User: How can a small protein grip a surface where exposed hydrophobic side chains lie among charged residues and bare backbone? The target is an ATP-binding cassette domain-containing protein from Micrococcaceae, and the binder has 94 residues.

Target sequence: MNDLPTITTEKLCFSYADTDVLHDITLQLTPGSILGIAGPNGSGKSTLVSLLAGLQRPQRGEIQWRGAVALVVQRSQAPDSLPLTVREVVRMGTWRCHIPRRLADKRVATAMHRVGMQGLEDRPFHAMSGGQRQRTLLAQALVQNAPTLILDEPTTGLDKESRRRIYQEVVEEAARGRAVALVSHDFHGLAICDRVMLLEAGRIVPDTMSATA

Starting binder: MIKYNEETGFIYLSEEEIEELKKEIFEDSEILIVQFSGKTEDGKNVLMLVLGSFDVEPTLEQLEKLSKKFKENGYETEFYLLEDFTLAIVKEKK

Predicted complex (target, then binder):
């Protein structure tokens, strides 16, 4: 098993304008492991996710990446008026992979099967249920074939069965060797994690690990 | 109550102790308990308990009973009430 972290931060700090959001965040994402990130609203979780995903740069501290990061967000930001099919949304994940079309098609088909969306490829994305849309976004992240998977509240607003299916796939991706970060307010989401950190007012409080009693 | 694993250096609750907490404090509730062990940056032992279920949250009275039980065993407890569950952070007293 590859033991090197896919993301390491060292005393990571960030502010919006003059408002401090994150203070001295040190963490690692390790292949095969799921790190849960919990905390109240306003604690800096979304900011931390954006920094880990490379969408923003820290003001102080360092982030080191070993490979690409796939990000699953709570909601697609695509306008409802766009006539996107499920297949097209999933394929967007391959756009920056620079791979042959045949391989991209295979990844799309495999990812759709893993998330239980096979047979719905040509259906309009915005006509899907909330759970189906979220599974489509998960498939979009899976086709990136990145060593790191970050999920930002991927199950909010979904029914129990939809949440269970998403969590099952997250566990399987970690078992395949991906490093996973999961931001969740859901008990069952935190229950699948190997470690959980609590983020409060931009700080880790306290640093914790899962126990095998 | 809270045990120490000599090999890992972490504190934990056995399965028997978790079942006892469910019966004594959360009586007939569907509350589930998942534990995570760790240490603070200055090396103190910490136990994080995730308390909840889809349909049931601990009452304030139940949280007070839990805090009292840990305090009697030398631990301080802080609670964080999140959308679908409660986190109990159990730390060694100093």
């Amino acid at each position: 098993m590859n033991d090197l972290p896919t993301i390491t931060t060292e005393k990571l700090c960030f502010s919006y304008a003059d408002t401090d959001v994150l203070h001295d965040i040190t963490l690692q994402l390790t292949p095969g492991s799921i790190l849960g990130i919990a905390g109240p609203n306003g604690s800096g979780k979304s900011t931390l996710v954006s920094l880990l995903a490379g969408l923003q740069r820290p003001q102080r501290g360092e982030i080191q990446w070993r490979g690409a990061v796939a990000l699953v967000v709570q909601r697609s930001q695509a306008p409802d008026s766009l006539p996107l099919t499920v297949r097209e949304v999933v394929r967007m994940g391959t756009w920056r992979c620079h791979i042959p079309r045949r391989l991209a098609d295979k990844r799309v088909a495999t990812a759709m099967h893993r998330v239980g969306m096979q047979g719905l490829e040509d259906r309009p994305f915005h006509a899907m249920s909330g759970g189906q849309r979220q599974r489509t976004l998960l498939a979009q992240a899976l086709v990136q074939n990145a060593p790191t998977l970050i999920l930002d509240e991927p199950t909010t607003g979904l029914d129990k069965e939809s949440r269970r299916r998403i969590y099952q796939e997250v566990v399987e991706e970690a078992a395949r060797g991906r490093a996973v970060a999961l931001v969740s307010h859901d008990f069952h989401g935190l229950a699948i994690c190997d470690r959980v950190m609590l983020l409060e007012a931009g700080r880790i409080v306290p640093d914790t690990m899962s126990a095998t009693a | 109550m809270i045990k120490y694993n000599e090999e890992t250096g972490f504190i934990y609750l056995s399965e028997e102790e978790i079942e006892e907490l469910k019966k004594e404090i959360f009586e007939d509730s569907e509350i589930l308990i998942v534990q995570f062990s760790g240490k603070t940056e200055d090396g103190k032992n910490v136990l994080m308990l995730v308390l909840g279920s889809f349909d049931v949250e601990p009452t304030l009275e139940q949280l007070e009973k839990l805090s009292k039980k840990f305090k009697e065993n030398g631990y301080e407890t802080e609670f964080y009430l999140l959308e679908d569950f409660t986190l109990a952070i159990v730390k060694e007293k100093k």

Model: It has to cover the hydrophobic parts while finding partners for the polar groups it shields from water. Nothing here is measured: the structures are predicted, and each effect is judged by the prediction model's interface score. Every round alters the current lead, initially the starting binder, and is compared with it.

User: What happens with tyrosine in place of Val46, glycine in place of Leu82 and valine in place of Ile89?

Model: Together they are predicted to be harmless, and the lead stays. Strand positions 46 and 89 still touch the target's Pro206, while glycine gives up the loop's contact with target Gly39 and Pro40. The binder shifts and gains contacts elsewhere, which may compensate.

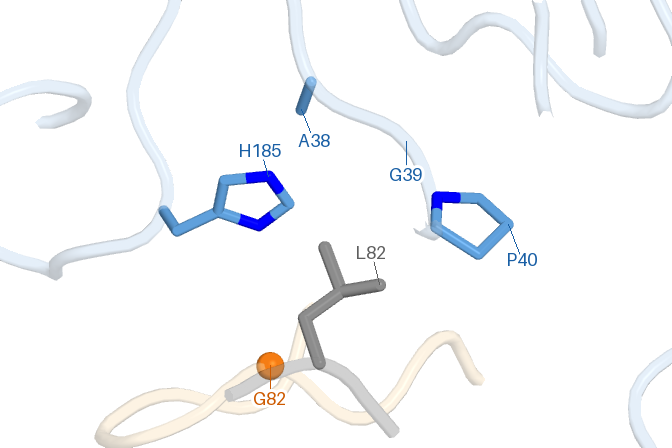
Glycine in place of Leu82 near target Gly39 and Pro40, with the old side chain gray, the new residue orange and the target's residues blue. Only one of the repeated predictions is pictured each time, with dashes for its possible hydrogen bonds; a bond that most other predictions lack is treated as absent in the text.

User: And proline in place of Val50, with serine in place of Leu82?

Model: That pair is predicted to bind more weakly. Val50 rests on the target's Phe187 and Leu82 on its Gly39 and Pro40, but the variant has no reliable placement. Proline, lacking a backbone NH, may disturb the strand, though neither substitution is tested alone.

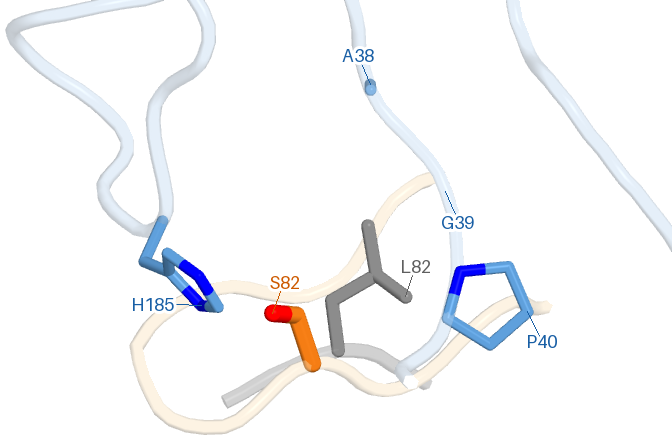
Serine in place of Leu82, with target Gly39, Pro40 and His185.

User: What about tryptophan in place of Leu32, histidine in place of Gly38 and tryptophan in place of Ile89?

Model: The result is inferior by the score. In the lead, these strand residues lie against target Phe187, graze Thr208 and Met209, and meet Pro206, respectively. All grow larger and the docking becomes uncertain, so crowding is plausible.

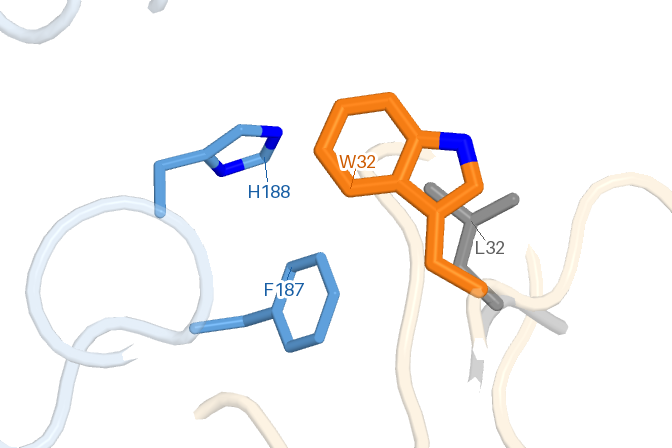
Tryptophan in place of Leu32, beside target Phe187 and His188.

User: How about aspartate in place of Ser53 and tryptophan in place of Phe54?

Model: This design is predicted to bind far more tightly and becomes the current lead. In this loop, Ser53 has no lasting contact, whereas aspartate hydrogen-bonds to the target's His188. Tryptophan keeps phenylalanine's contacts with target Lys160, Arg163 and His188, extends to Arg164 and Tyr167, and also hydrogen-bonds to His188. The binder's Asp55 gains a salt bridge to Arg163. A broad indole plausibly suits these long helix side chains, but the credit belongs to the pair.

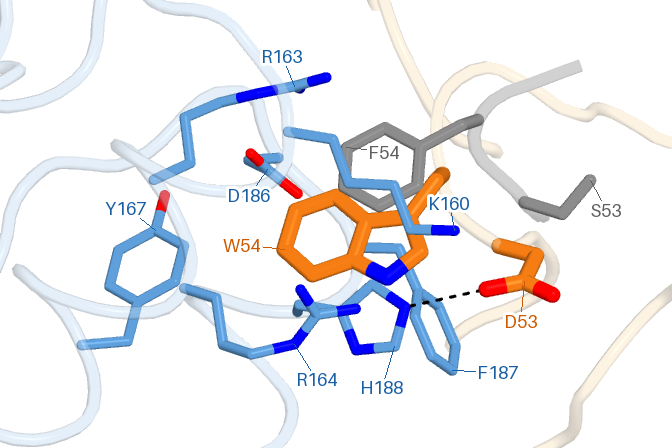
Tryptophan in place of Phe54 and aspartate in place of Ser53, with target Lys160, Arg163, Arg164, Tyr167 and His188.

User: What follows from alanine in place of Phe36 and tyrosine in place of Phe85?

Model: They are predicted to be very harmful. Phe36, on a strand, covers target Arg195, Val196 and Met209 through Ala211, while Phe85, in a loop, covers His185 through Phe187 and Leu190. With both changed, the model finds no convincing complex, and this round cannot divide the blame.

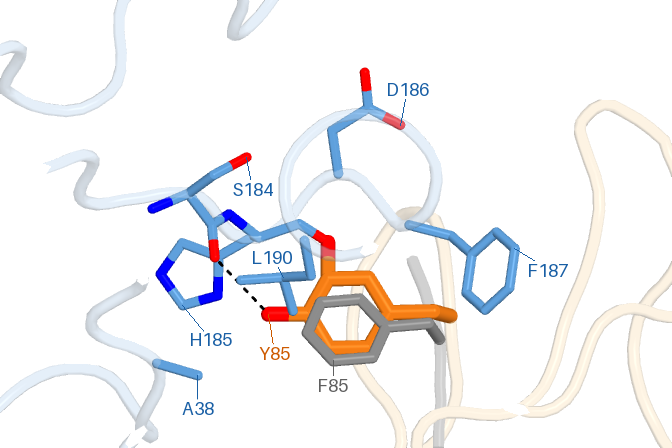
Tyrosine in place of Phe85, near target His185, Asp186, Phe187 and Leu190.

User: And serine in place of Phe85?

Model: Serine is predicted to be helpful, and this becomes the lead. It gives up the target's Leu190 but still touches Asp186 and Phe187, and hydrogen-bonds to the backbone of His185 through both its own backbone and its hydroxyl. The binder's Asp84 gains a backbone bond to target Phe187, although its Leu87 leaves target Leu198. The smaller residue probably lets the two backbones approach.

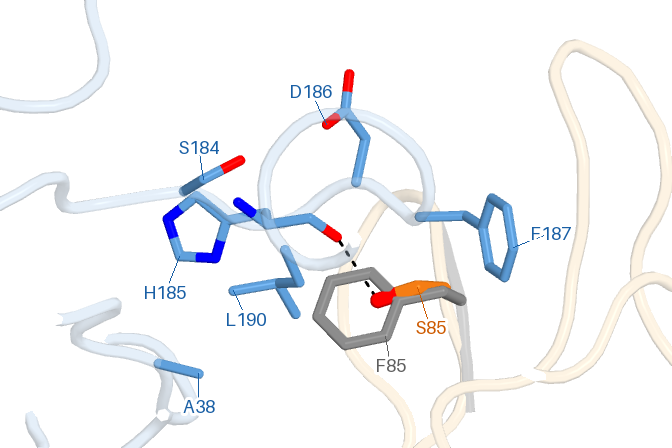
Serine in place of Phe85, with target His185, Asp186 and Phe187.

User: What about lysine in place of Ile11, histidine in place of Phe36 and aspartate in place of Glu41?

Model: Predicted binding is weaker. Positions 11 and 41 make no steady target contact before or after. Histidine hydrogen-bonds to the backbone of target Ser210 and reaches Thr208, but loses Asp194, Arg195 and Ala211. A smaller, more polar ring may cover this patch less well, though the other substitutions could affect the fold.

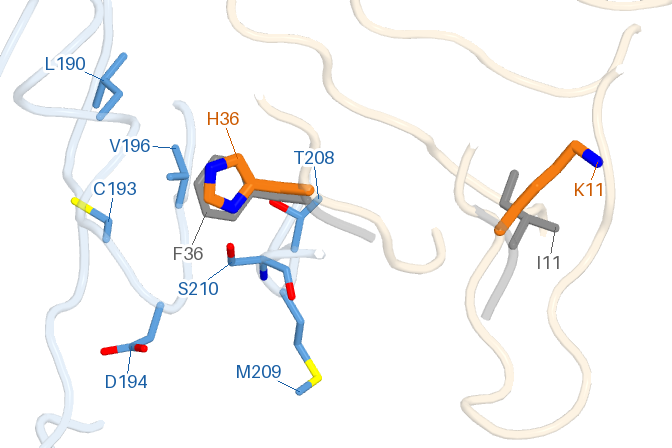
Histidine in place of Phe36 and lysine in place of Ile11, with target Val196, Met209 and Ser210.

User: How do alanine in place of Leu47 and phenylalanine in place of Met48 fare?

Model: They are far inferior by the score. Strand position 47 stays off the target, while phenylalanine keeps methionine's contact with target Val196 and adds Pro206. The binder's Asp84 loses its backbone bond to target Phe187. Alanine may weaken the fold, or the rigid ring may displace the binder; added contact is no guarantee of improvement.

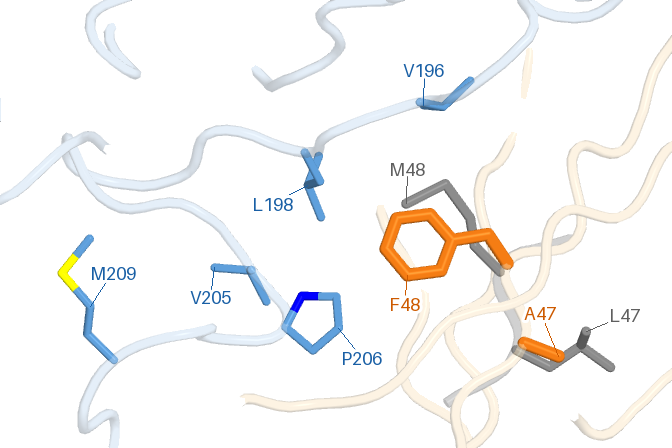
Phenylalanine in place of Met48 and alanine in place of Leu47, with target Val196 and Pro206.

User: What does tyrosine in place of Phe36 do?

Model: It is predicted to be harmless, leaving the lead unchanged. The ring covers most of the same patch, and its hydroxyl bonds to the backbone of target Leu190 and Cys193. Those bonds may merely repay the cost of taking the hydroxyl out of water.

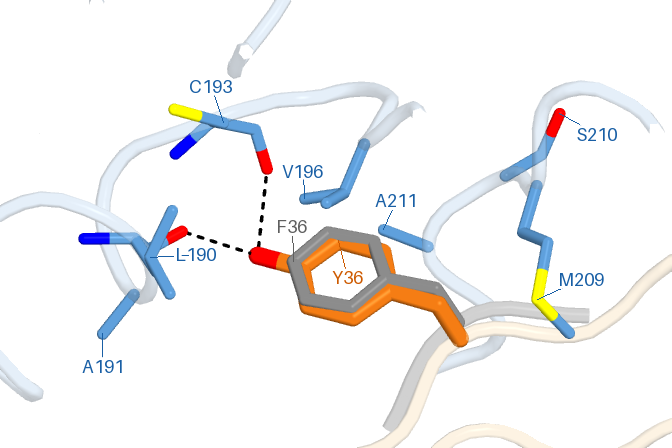
Tyrosine in place of Phe36, with target Leu190, Cys193, Val196 and Met209.

User: And alanine in place of Phe36, tyrosine in place of Leu47 and glutamate in place of Tyr80?

Model: This variant is predicted to bind much more weakly. No dependable arrangement emerges. Besides removing the ring at 36, it puts an acid where Tyr80 lies on the target's Leu198 and hydrogen-bonds to its Glu200, inviting repulsion. Leu47 has no direct contact to lose.

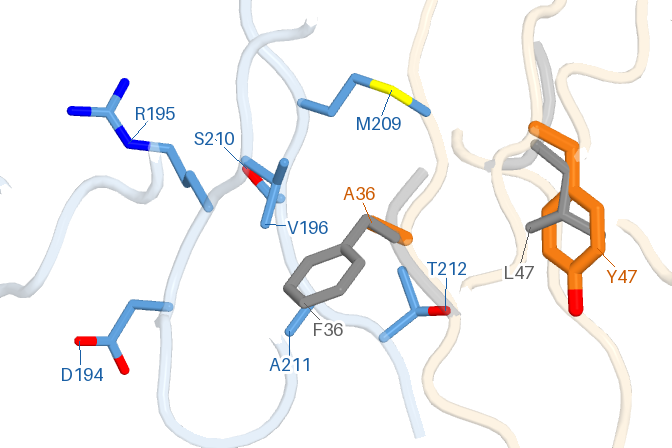
Alanine in place of Phe36 and tyrosine in place of Leu47, laid onto the earlier design's pose near target Arg195, Val196 and Met209.

User: What about arginine in place of Lys39?

Model: The score is about level, so the lead stays. This strand lysine only brushes target Pro206 and Asp207, and arginine only brushes Asp207. The charge is preserved and no salt bridge appears.

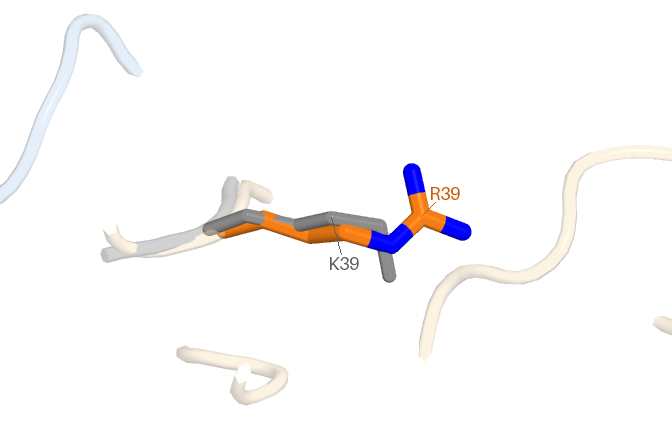
Arginine in place of Lys39, with no target residue close enough to be drawn.

User: And arginine in place of Thr40, with isoleucine in place of Gly52?

Model: Much weaker binding is predicted. These strand residues just skim the target's Asp207 and Phe187, respectively, yet the variant cannot be placed with confidence. Gly52 directly precedes the loop carrying Trp54, so a branched side chain might distort it, but the cause is not isolated.

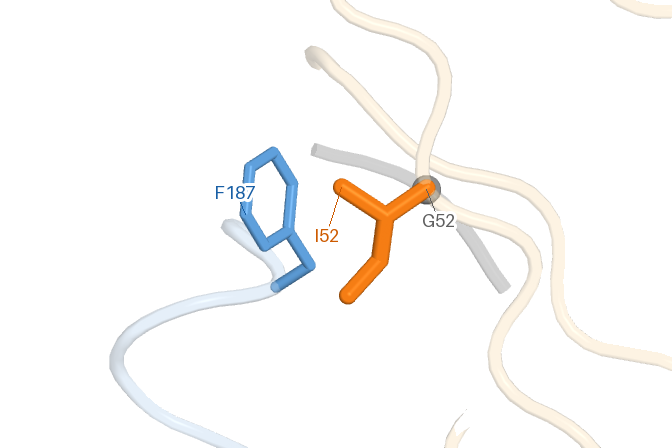
Isoleucine in place of Gly52, beside target Phe187.

User: How does threonine in place of Gln35 fare?

Model: It is predicted to be harmless, and is not carried forward. Glutamine scarcely reaches target Ala211 and Ala213, whereas threonine forms backbone and side-chain hydrogen bonds with Thr212. That lies at the target chain's end, where flexibility may limit their value.

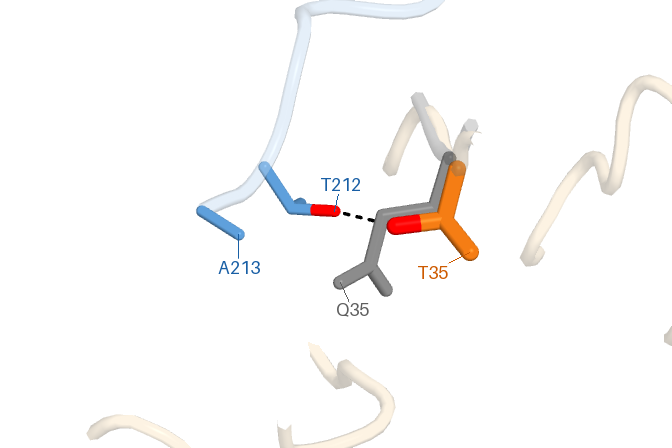
Threonine in place of Gln35, with target Thr212 and Ala213.

User: What about valine in place of Tyr12 and glutamine in place of Tyr80?

Model: The pair is predicted to be harmful. Strand position 12 goes from grazing target Ala213 to touching Thr212. Glutamine keeps the target's Leu198 but loses tyrosine's packing and hydrogen bond with Glu200. The binder's Trp54 also slips off target Arg164 and Tyr167, suggesting that the effect spreads across the interface.

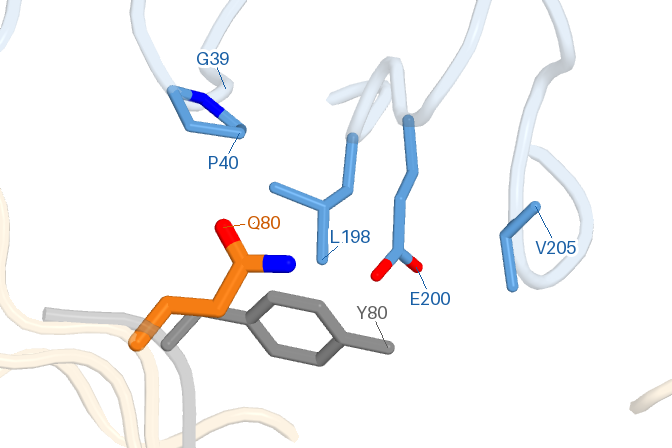
Glutamine in place of Tyr80, near target Leu198 and Glu200.

User: And alanine in place of Phe36 on its own?

Model: That design is far inferior by the score. A methyl group cannot cover the target's Asp194 through Val196 and Met209 through Ala211 as the ring does, and the model no longer settles on a complex. This could by itself explain both earlier losses involving Ala36, so they say little about the accompanying substitutions.

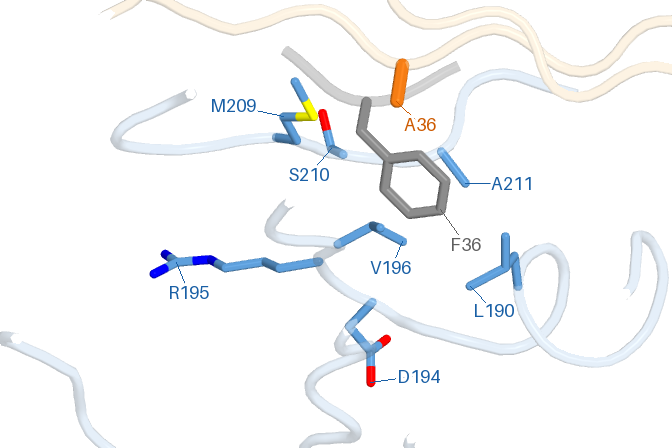
Alanine in place of Phe36, with target Arg195, Val196, Met209 and Ser210.

User: What does methionine in place of Gly38 do?

Model: Predicted binding is essentially unchanged, and the lead stays. Methionine lies against target Thr208, which glycine hardly reaches, and the binder's Glu41 gains a backbone bond to target Asp207. There is apparently room here, but little reward for filling it.

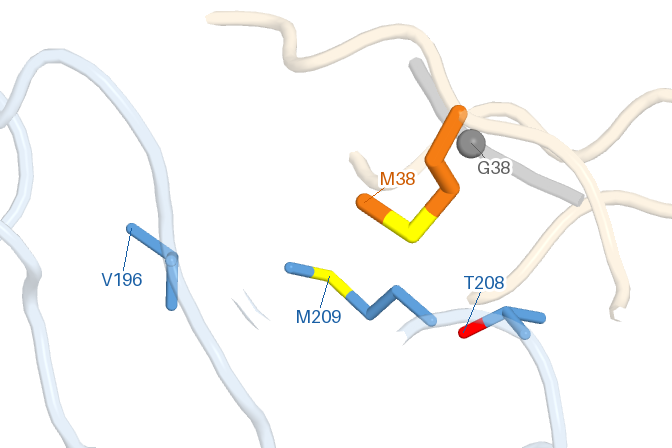
Methionine in place of Gly38, with target Val196, Thr208 and Met209.

User: And asparagine in place of Phe10, proline in place of Asn45 and asparagine in place of Asp84?

Model: This combination is superior by the score and becomes the lead. Strand positions 10 and 45 stay away from the target. Asn84 keeps the backbone bonds to target His185 and Phe187 but gives up the salt bridge to Arg163. A neutral amide may sit more comfortably against the target's Asp186. However, the binder's Glu78 and Glu83 now approach target Glu200 and Glu153, so the contacts do not fully explain the gain.

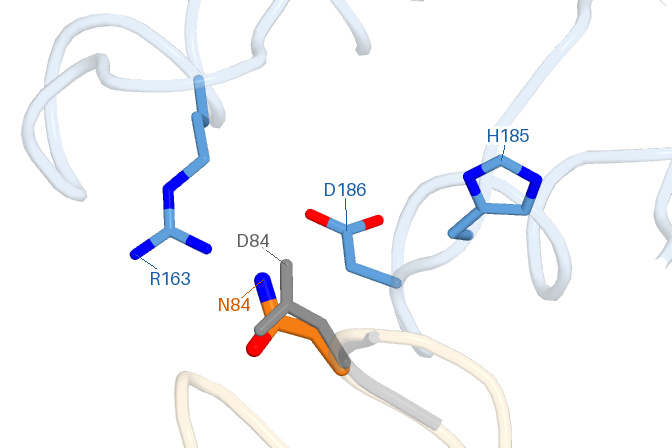
Asparagine in place of Asp84, with target Arg163, His185 and Asp186.

User: Which design is best overall, and what does this target want?

Model: That last lead is best, with a confidently modelled interface and far tighter predicted binding than the start. It carries Asn10, Pro45, Asp53, Trp54, Asn84 and Ser85.

Final binder: MIKYNEETGNIYLSEEEIEELKKEIFEDSEILIVQFSGKTEDGKPVLMLVLGDWDVEPTLEQLEKLSKKFKENGYETEFYLLENSTLAIVKEKK

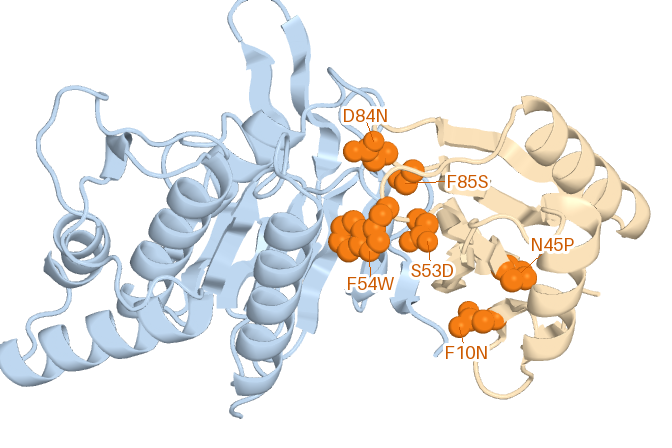
The whole final complex, with the target pale blue, the binder pale orange and side chains that differ from the start as orange spheres.

The predictions favor phenylalanine or tyrosine at binder position 36, over the target's Val196 and Met209. They favor Asp53 and Trp54 together at target His188, with the indole spread along the helix from Lys160 to Tyr167. Against the target's His185 through Phe187, they favor a small polar serine at 85 and backbone hydrogen bonding, possibly helped by a neutral residue at 84.

The best design also keeps the binder's hydrophobic Leu32, Val34 and Val50 on target Phe187, its Met48 on target Val196, and its Tyr80 on target Leu198 and Glu200.

The clearest thing to avoid is stripping the ring from position 36. On evidence from combined substitutions only, the predictions also disfavor proline at 50, added bulk at 32, 48 or 52, and replacing Tyr80. Extra contacts from positions 35 and 38 bring no predicted gain.